The starting design is a nanobody directed at a bacterial DUF2188 domain-containing protein. The structures and binding effects described here are computational predictions, with no experimental measurements behind them.

Target sequence: MTNSYAPEVQCDHSGKWYGNALRFASESEAQKNVRDLASRWTLVHNTRVVPSEDPPNYRWDDTLGLVRITGGDDKHVAPDHTATL

Starting nanobody: QVKLEESGGGSVQAGGSLRLSCAASGHISSYKAMGWFRQVPGKEREGVARIILGYGFTWYADSVRDRFTISQDNAKNTVYLQMNSLKLEDTAIYYCTLTDELGSLETDEPDVWGQGTQVTVSS

A model of the two together, with the target as the first chain:
């Protein structure tokens, strides 16, 4: 059962996909996040979004970028997400 | 001169859980990844999990996928390894590591090693 969408990247020479702790309620938000990440992190050469059973913890605001979901307390999120802006 | 200090090791029955912590002291801004290796006596060290510092992307060895979770607390220069559903074969010395270049999260050799913490899983 899909509860959220998660970004994944290829960022090294292995061909493997790597995920992080960000979980968005919609695929569109996750796509916006991972495309913004790729524009800032030159080692990223592929991106995708995958479904997840985890509950959402962030949303993407077109002006503010990453915004923590109220009620999705910090015990369920990555402790530092400034590098993903 | 960066120091890595592991904690949280110990003994647990199979099926149980442990949480390892690794605090880095010193200047870590030049490092790209932090993670965990382990060594069973008589065998070579093997990678367990790594996380890209700041961005939070993770890699896991196939043997621990879906049972172990690596996470970071950048405010404290600390990474954690949550180990669930522990098996006898998880018994090993677990080493915290830092890697200063990102080539392959699976195969890159760490540049800094902690002293290790023993994890023992018994039936």
């Amino acid at each position: 059962m899909t509860n959220s969408y998660a970004p994944e990247v290829q960022c090294d020479h292995s061909g493997k996909w790597y995920g992080n702790a960000l979980r968005f309620a919609s695929e569109s938000e996750a796509q916006k996040n991972v495309r913004d990440l790729a524009s800032r992190w030159t080692l990223v050469h592929n991106t995708r979004v995958v479904p997840s059973e985890d509950p959402p913890n962030y949303r993407w605001d077109d002006t503010l970028g990453l915004v923590r979901i109220t009620g999705g307390d910090d015990k369920h999120v990555a402790p530092d997400h400034t590098a993903t802006l | 001169q960066v120091k890595l200090e592991e904690s949280g090791g110990g003994s647990v029955q199979a099926g149980g859980s442990l949480r390892l912590s690794c605090a880095a002291s010193g200047h870590i801004s030049s490092y790209k990844a932090m993670g965990w290796f382990r060594q069973v006596p008589g065998k070579e060290r093997e990678g367990v999990a790594r996380i890209i510092l700041g961005y939070g992307f993770t890699w896991y060895a196939d043997s621990v996928r879906d049972r172990f979770t690596i996470s970071q607390d950048n405010a404290k220069n600390t990474v954690y390894l949550q180990m669930n559903s522990l098996k006898l074969e998880d018994t090993a010395i677990y080493y915290c590591t830092l890697t200063d270049e990102l080539g392959s999260l699976e195969t890159d050799e760490p540049d800094v090693w902690g002293q290790g913490t023993q994890v023992t899983v018994s039936s």

Residues are numbered sequentially along each chain, not by an antibody scheme. The binder's CDR2 loop lies against the target: I52, Y55, F57 and W59 cover a patch that includes target Y18, L37 and W41, while T58 makes a backbone hydrogen bond with target G19. In CDR3, G103 and L105 hydrogen-bond to target H13 and D12, and E106 forms a salt bridge with target K16. Framework residues Q72 and N74 reach target P79 and D80.

Binder F57, in CDR2, rests against target E8, V9, Y18, G19, N20, L37 and W41. Is the interaction likely to be reinforced by F57P?

Result: No, it is likely undermined, and the mutant has no reliable predicted pose. Proline removes the broad aromatic face and constrains the backbone beside T58, either of which could unsettle the loop.

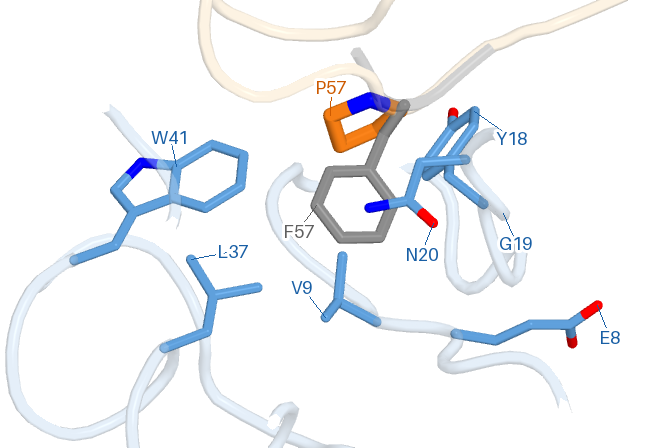
F57P is overlaid on the earlier pose near target V9, Y18, L37 and W41, with the old side chain gray, the new one orange and target residues blue. In every panel, a dashed line is a polar contact in that particular model; the discussion ignores those that don't recur across predictions.

F57L puts a branched aliphatic side chain where the ring meets target V9, Y18, L37 and W41. Would this mutant be a stronger or a weaker candidate for binding?

Result: Weaker, the prediction suggests, with no convincing placement on the target. Leucine is hydrophobic but smaller and not flat, so hydrophobicity alone seems insufficient here.

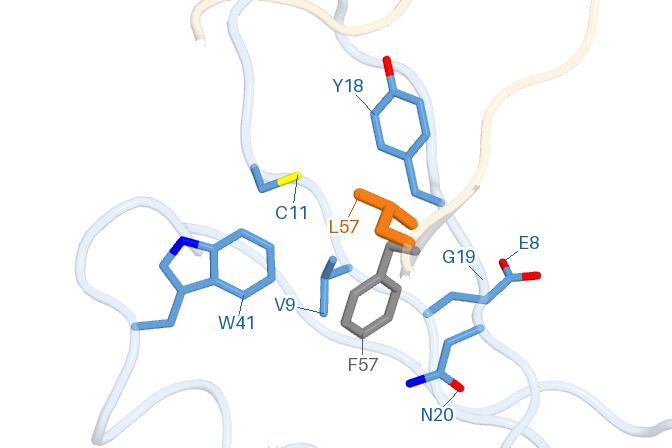
F57L is overlaid on the earlier pose near target V9, Y18 and W41.

F57R brings a long, positively charged side chain to the same contact with target V9, Y18, L37 and W41. Does the mutant gain or lose predicted affinity?

Result: It loses predicted affinity, and its position on the target is uncertain. Burying a charge among largely nonpolar side chains is probably costly.

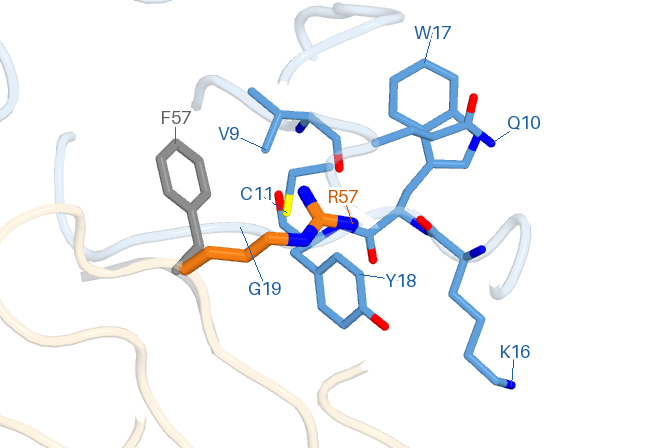
F57R is overlaid on the earlier pose near target V9, C11 and Y18.

Binder G56, also in CDR2, only grazes target G19 and N20. Is G56N expected to undermine what the best design so far does well?

Result: Yes, it is predicted to undermine it, and no dependable pose emerges. Glycine may allow a close approach or a loop shape that asparagine does not. The starting design remains the best so far.

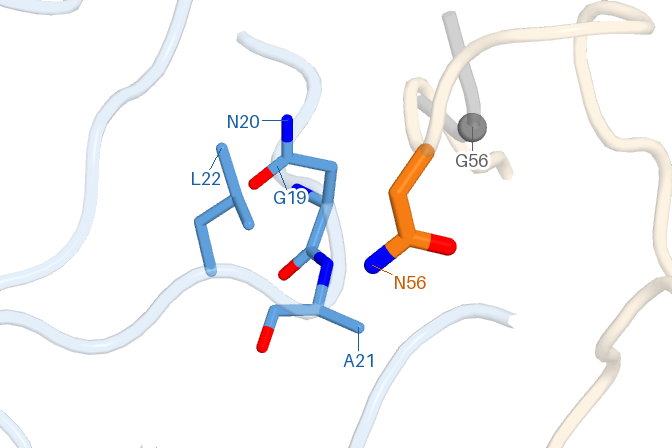
G56N is overlaid on the earlier pose beside target G19 and N20.

In the binder's CDR2, I52 leans on target W41, F57 spans the patch from V9 to W41, and T58 bonds to the backbone of G19. If we swap in I52M+F57M+T58N, does the modelled binder hold on any differently?

Result: Yes, it is predicted to lose some hold, with no clear binding arrangement. Two flexible methionines may fit less snugly than the residues they replace, but the three replacements cannot be judged separately here.

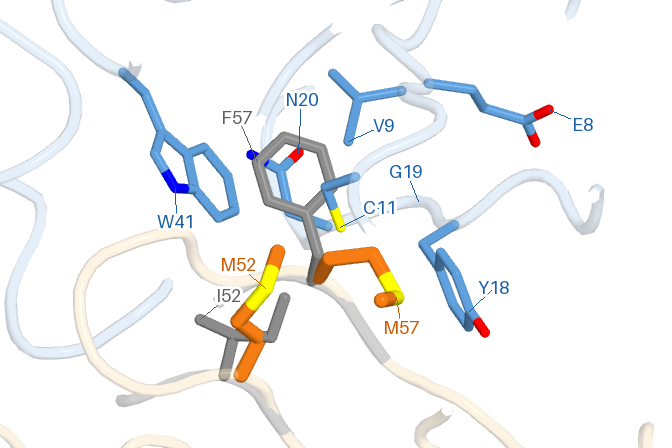
I52M and F57M are overlaid on the earlier pose near target C11, Y18 and W41.

Binder E106, in CDR3, forms the salt bridge with target K16. Is the interaction likely to be reinforced by E106N, which removes the negative charge?

Result: Yes, likely reinforced, and by a large margin. This mutant becomes the best design so far. N106 makes no lasting contact with the target, and the binder shifts. Its R50 gains a hydrogen bond to target Y18, and its I52 now reaches C11 and Y18. Binder Y55 leaves target L37, and the hydrogen bonds from G103 to H13 and from L105 to D12 disappear.

The benefit seems indirect: giving up the salt bridge may let CDR2 settle more closely around target Y18. Exposed salt bridges often contribute little, because water already satisfies both charges.

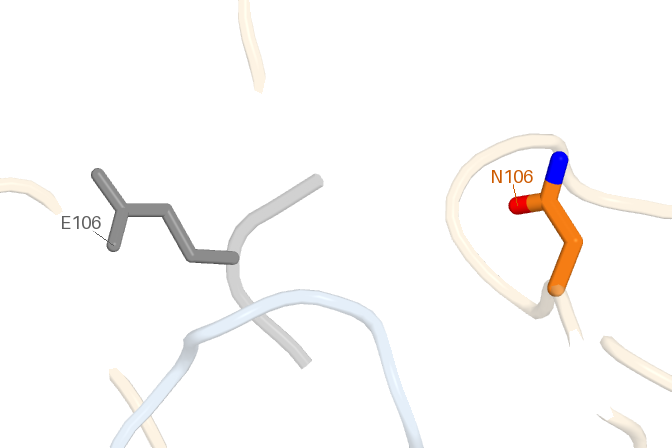
E106N is shown with the old binder laid onto the new pose and no target residue close enough to draw.

With E106N carried forward, the binder's neighbouring T107 brushes target D12, H13 and S14. Would the T107E mutant be a stronger or a weaker candidate?

Result: Much weaker, according to the prediction, which finds no reliable pose. A longer, negatively charged side chain near target D12 may be hard to accommodate in this particular design, though no contacts are available to confirm that.

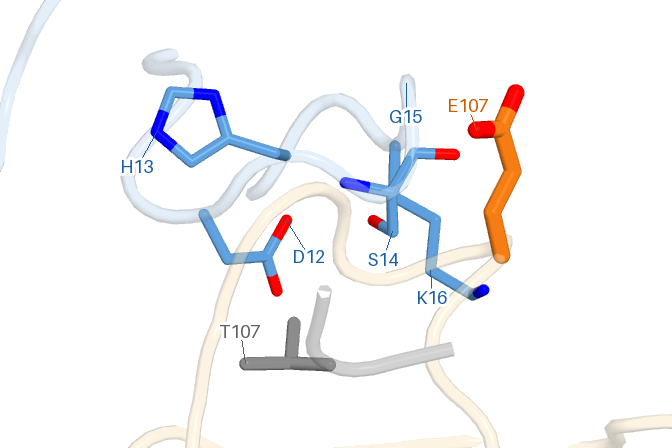
T107E is overlaid on the earlier pose near target D12, H13 and S14.

In the shifted pose, binder F57 touches target V9, Y18, G19, N20, L37 and W41. With the larger ring system of F57W, does predicted affinity rise or fall?

Result: Predicted affinity falls sharply, and the mutant cannot be placed with confidence. Tryptophan is aromatic, but it may be too bulky for the space that phenylalanine fills.

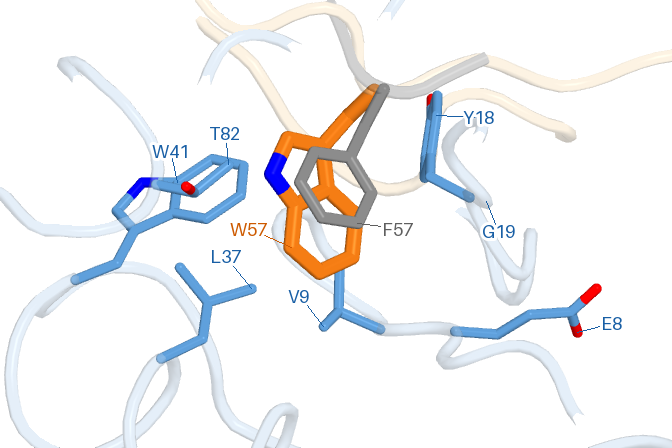
F57W is overlaid on the earlier pose near target V9, Y18, L37 and W41.

F57L now alters that same contact with target V9, Y18, L37 and W41 in the design carrying E106N. Is it expected to undermine what the best design so far does well?

Result: Yes, it is predicted to undermine it badly, again without a trustworthy pose. Both smaller and larger hydrophobic residues fare poorly, suggesting that the site selects for shape.

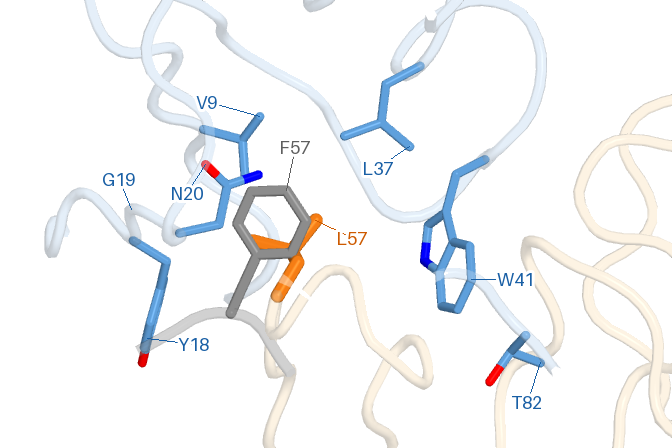
F57L is shown with target V9, Y18, L37 and W41.

Binder I28 in CDR1 and L53 in CDR2 have no consistent target contact, while G54 in CDR2 makes a backbone hydrogen bond to target H81. If we swap in I28L+L53M+G54M, does the modelled binder hold on any differently?

Result: Yes, it is predicted to hold on better, and all three replacements join E106N in the best design so far. L28 and M53 still have no regular partner, and M54 only skims target H81, without the hydrogen bond. The contacts do not explain the gain, and no single replacement can take the credit.

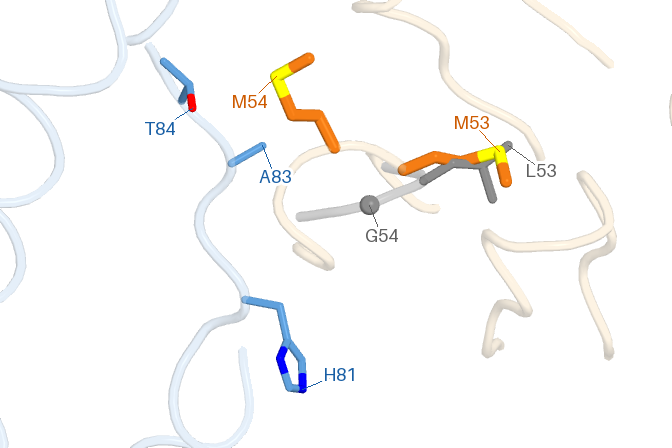
L53M and G54M are shown near target H81, A83 and T84.

Binder M54 skims target H81, Y55 rests on W41 and T82, and F57 covers its patch from V9 to W41. Is the interaction likely to be reinforced by M54S+Y55V+F57W?

Result: No, it is likely undermined severely. The pose moves, and neither S54 nor V55 stays in touch with the target. W57 keeps target V9, N20, L37 and W41 but loses Y18 and G19. Binder I52 also loses target C11, and T58 loses a hydrogen bond to the G19 backbone. This fits the earlier result for F57W alone, although the other two replacements may contribute.

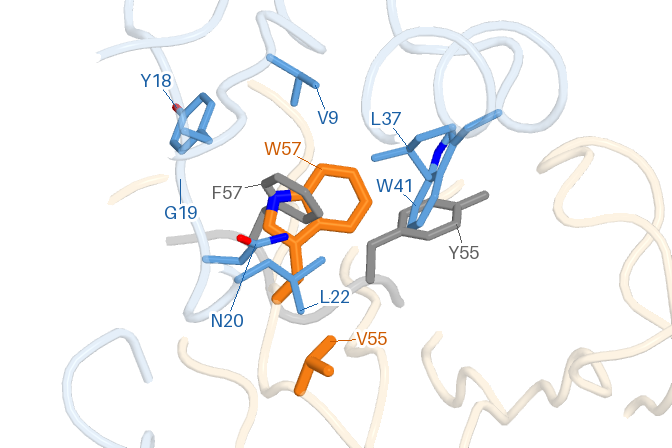
Y55V and F57W are shown near target V9, N20, L37 and W41.

Binder Y31, in CDR1, has no persistent contact with the target. Would the Y31I mutant be a stronger or a weaker candidate?

Result: Far weaker, the prediction suggests. I31 has no persistent contact either, so the interface offers no explanation. The tyrosine may help support the binder's own loops.

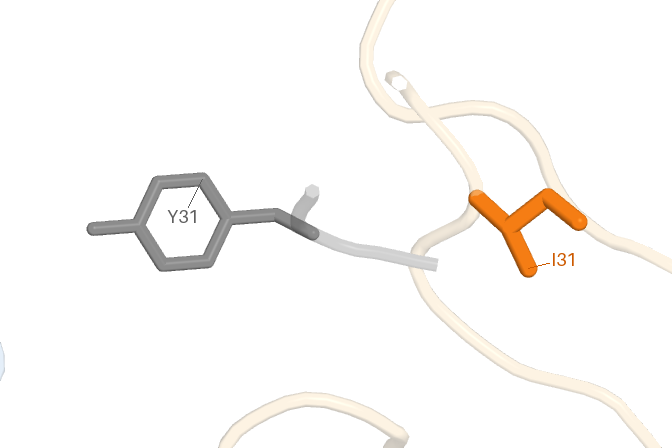
Y31I is shown with the old binder laid onto the new pose and no target residue close enough to draw.

Binder I52 nestles against target C11, Y18 and W41. Does I52L, which keeps the size but moves the branch point, gain or lose predicted affinity?

Result: It loses a great deal of predicted affinity. The pose shifts, and L52 retains only target W41. Isoleucine branches next to the backbone, which probably helps it meet all three partners at once.

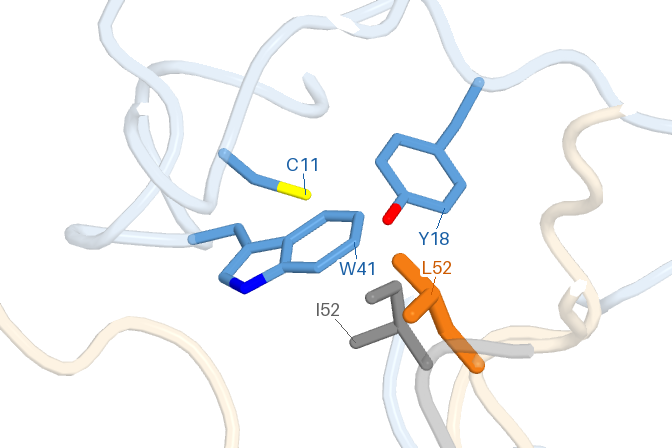
I52L is shown with target C11, Y18 and W41.

I52A shortens the binder side chain that meets target C11, Y18 and W41 to a methyl group. Is it expected to undermine what the best design so far does well?

Result: Yes, it is predicted to undermine it heavily, leaving no well-defined pose. Alanine is probably too short to fill the space between these residues.

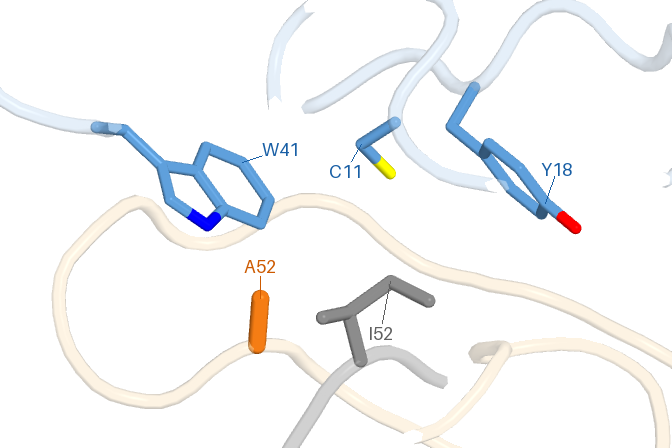
I52A is shown with target C11, Y18 and W41.

I52M offers target C11, Y18 and W41 a longer, unbranched side chain in place of isoleucine. If we swap it in, does the modelled binder hold on any differently?

Result: Yes, its predicted hold is much poorer, and its placement is unresolved. Taken with leucine and alanine, methionine suggests that this position needs the compact shape of isoleucine as well as nonpolar bulk.

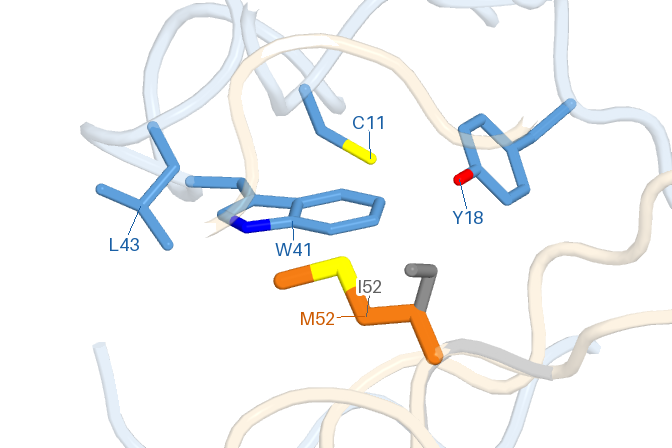
I52M is overlaid on the earlier pose near target C11, Y18, W41 and L43.

Binder M54 lies at the edge of target H81, Y55 touches W41 and T82, and F57 meets V9, Y18, G19, N20, L37 and W41. Is the interaction likely to be reinforced by M54I+Y55A+F57Y?

Result: No, it is likely undermined to a large degree. I54 touches target L85, and A55 keeps only W41. Y57 preserves all of phenylalanine's contacts and adds a hydrogen bond to target N20, so an added bond does not guarantee a better design. Losing the Y55 ring or burying the new hydroxyl could be costly, but neither effect is isolated.

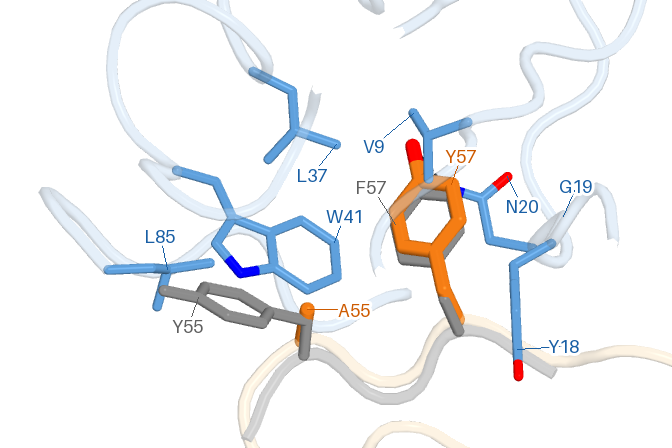
Y55A and F57Y are shown near target N20, L37, W41 and L85.

In the best design so far, which carries E106N and I28L+L53M+G54M, binder T107 rests against target D12. Would T107E make this design a stronger or a weaker candidate?

Result: Stronger, the prediction suggests, and the replacement is kept. E107 still lies against target D12 and adds hydrogen bonds to H13, including its backbone. These appear to outweigh both the like charge of D12 and the loss of a salt bridge between binder D108 and target K16. The same replacement fared far worse before I28L+L53M+G54M, so those changes may subtly alter how the binder meets this target loop.

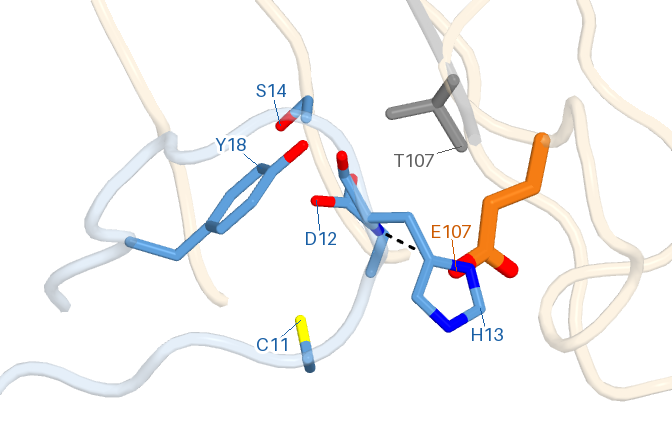
T107E is shown with target D12, H13 and S14.

The best design overall carries I28L+L53M+G54M+E106N+T107E. It is predicted to bind far better than the starting design, and its interface is modelled with confidence.

Final nanobody: QVKLEESGGGSVQAGGSLRLSCAASGHLSSYKAMGWFRQVPGKEREGVARIIMMYGFTWYADSVRDRFTISQDNAKNTVYLQMNSLKLEDTAIYYCTLTDELGSLNEDEPDVWGQGTQVTVSS

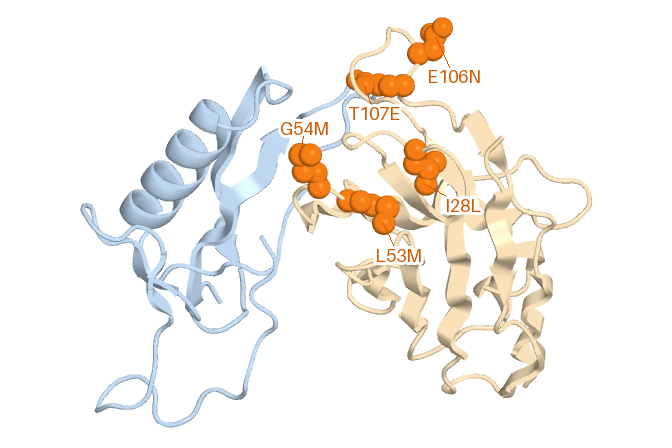
The final complex is shown with the target pale blue, the binder pale orange and the side chains that differ from the start as orange spheres.

Against this target, the predictions favor a closely fitted, hydrophobic CDR2. Binder position 57 does best as phenylalanine, spanning target V9 on a strand, L37 on a helix, and Y18 and W41 in loops. Position 52 does best as isoleucine, meeting target C11, Y18 and W41. Around them, binder Y55 covers target L37 and W41, W59 lies on K16 and Y18, and T58 hydrogen-bonds to the G19 backbone, though none of these three is tested alone.

The polar side of the site suits hydrogen-bonding and charged partners. Binder R50 forms a salt bridge with target D12 and a hydrogen bond to Y18, while S104 and E107 bond to target H13. The predictions prefer neutral asparagine to glutamate at binder position 106, and favor glutamate at 107 only with I28L+L53M+G54M present. They argue against changing the size or shape of I52 or F57, putting proline or arginine at 57, and making G56N or Y31I, even though those last two positions have little or no contact with the target.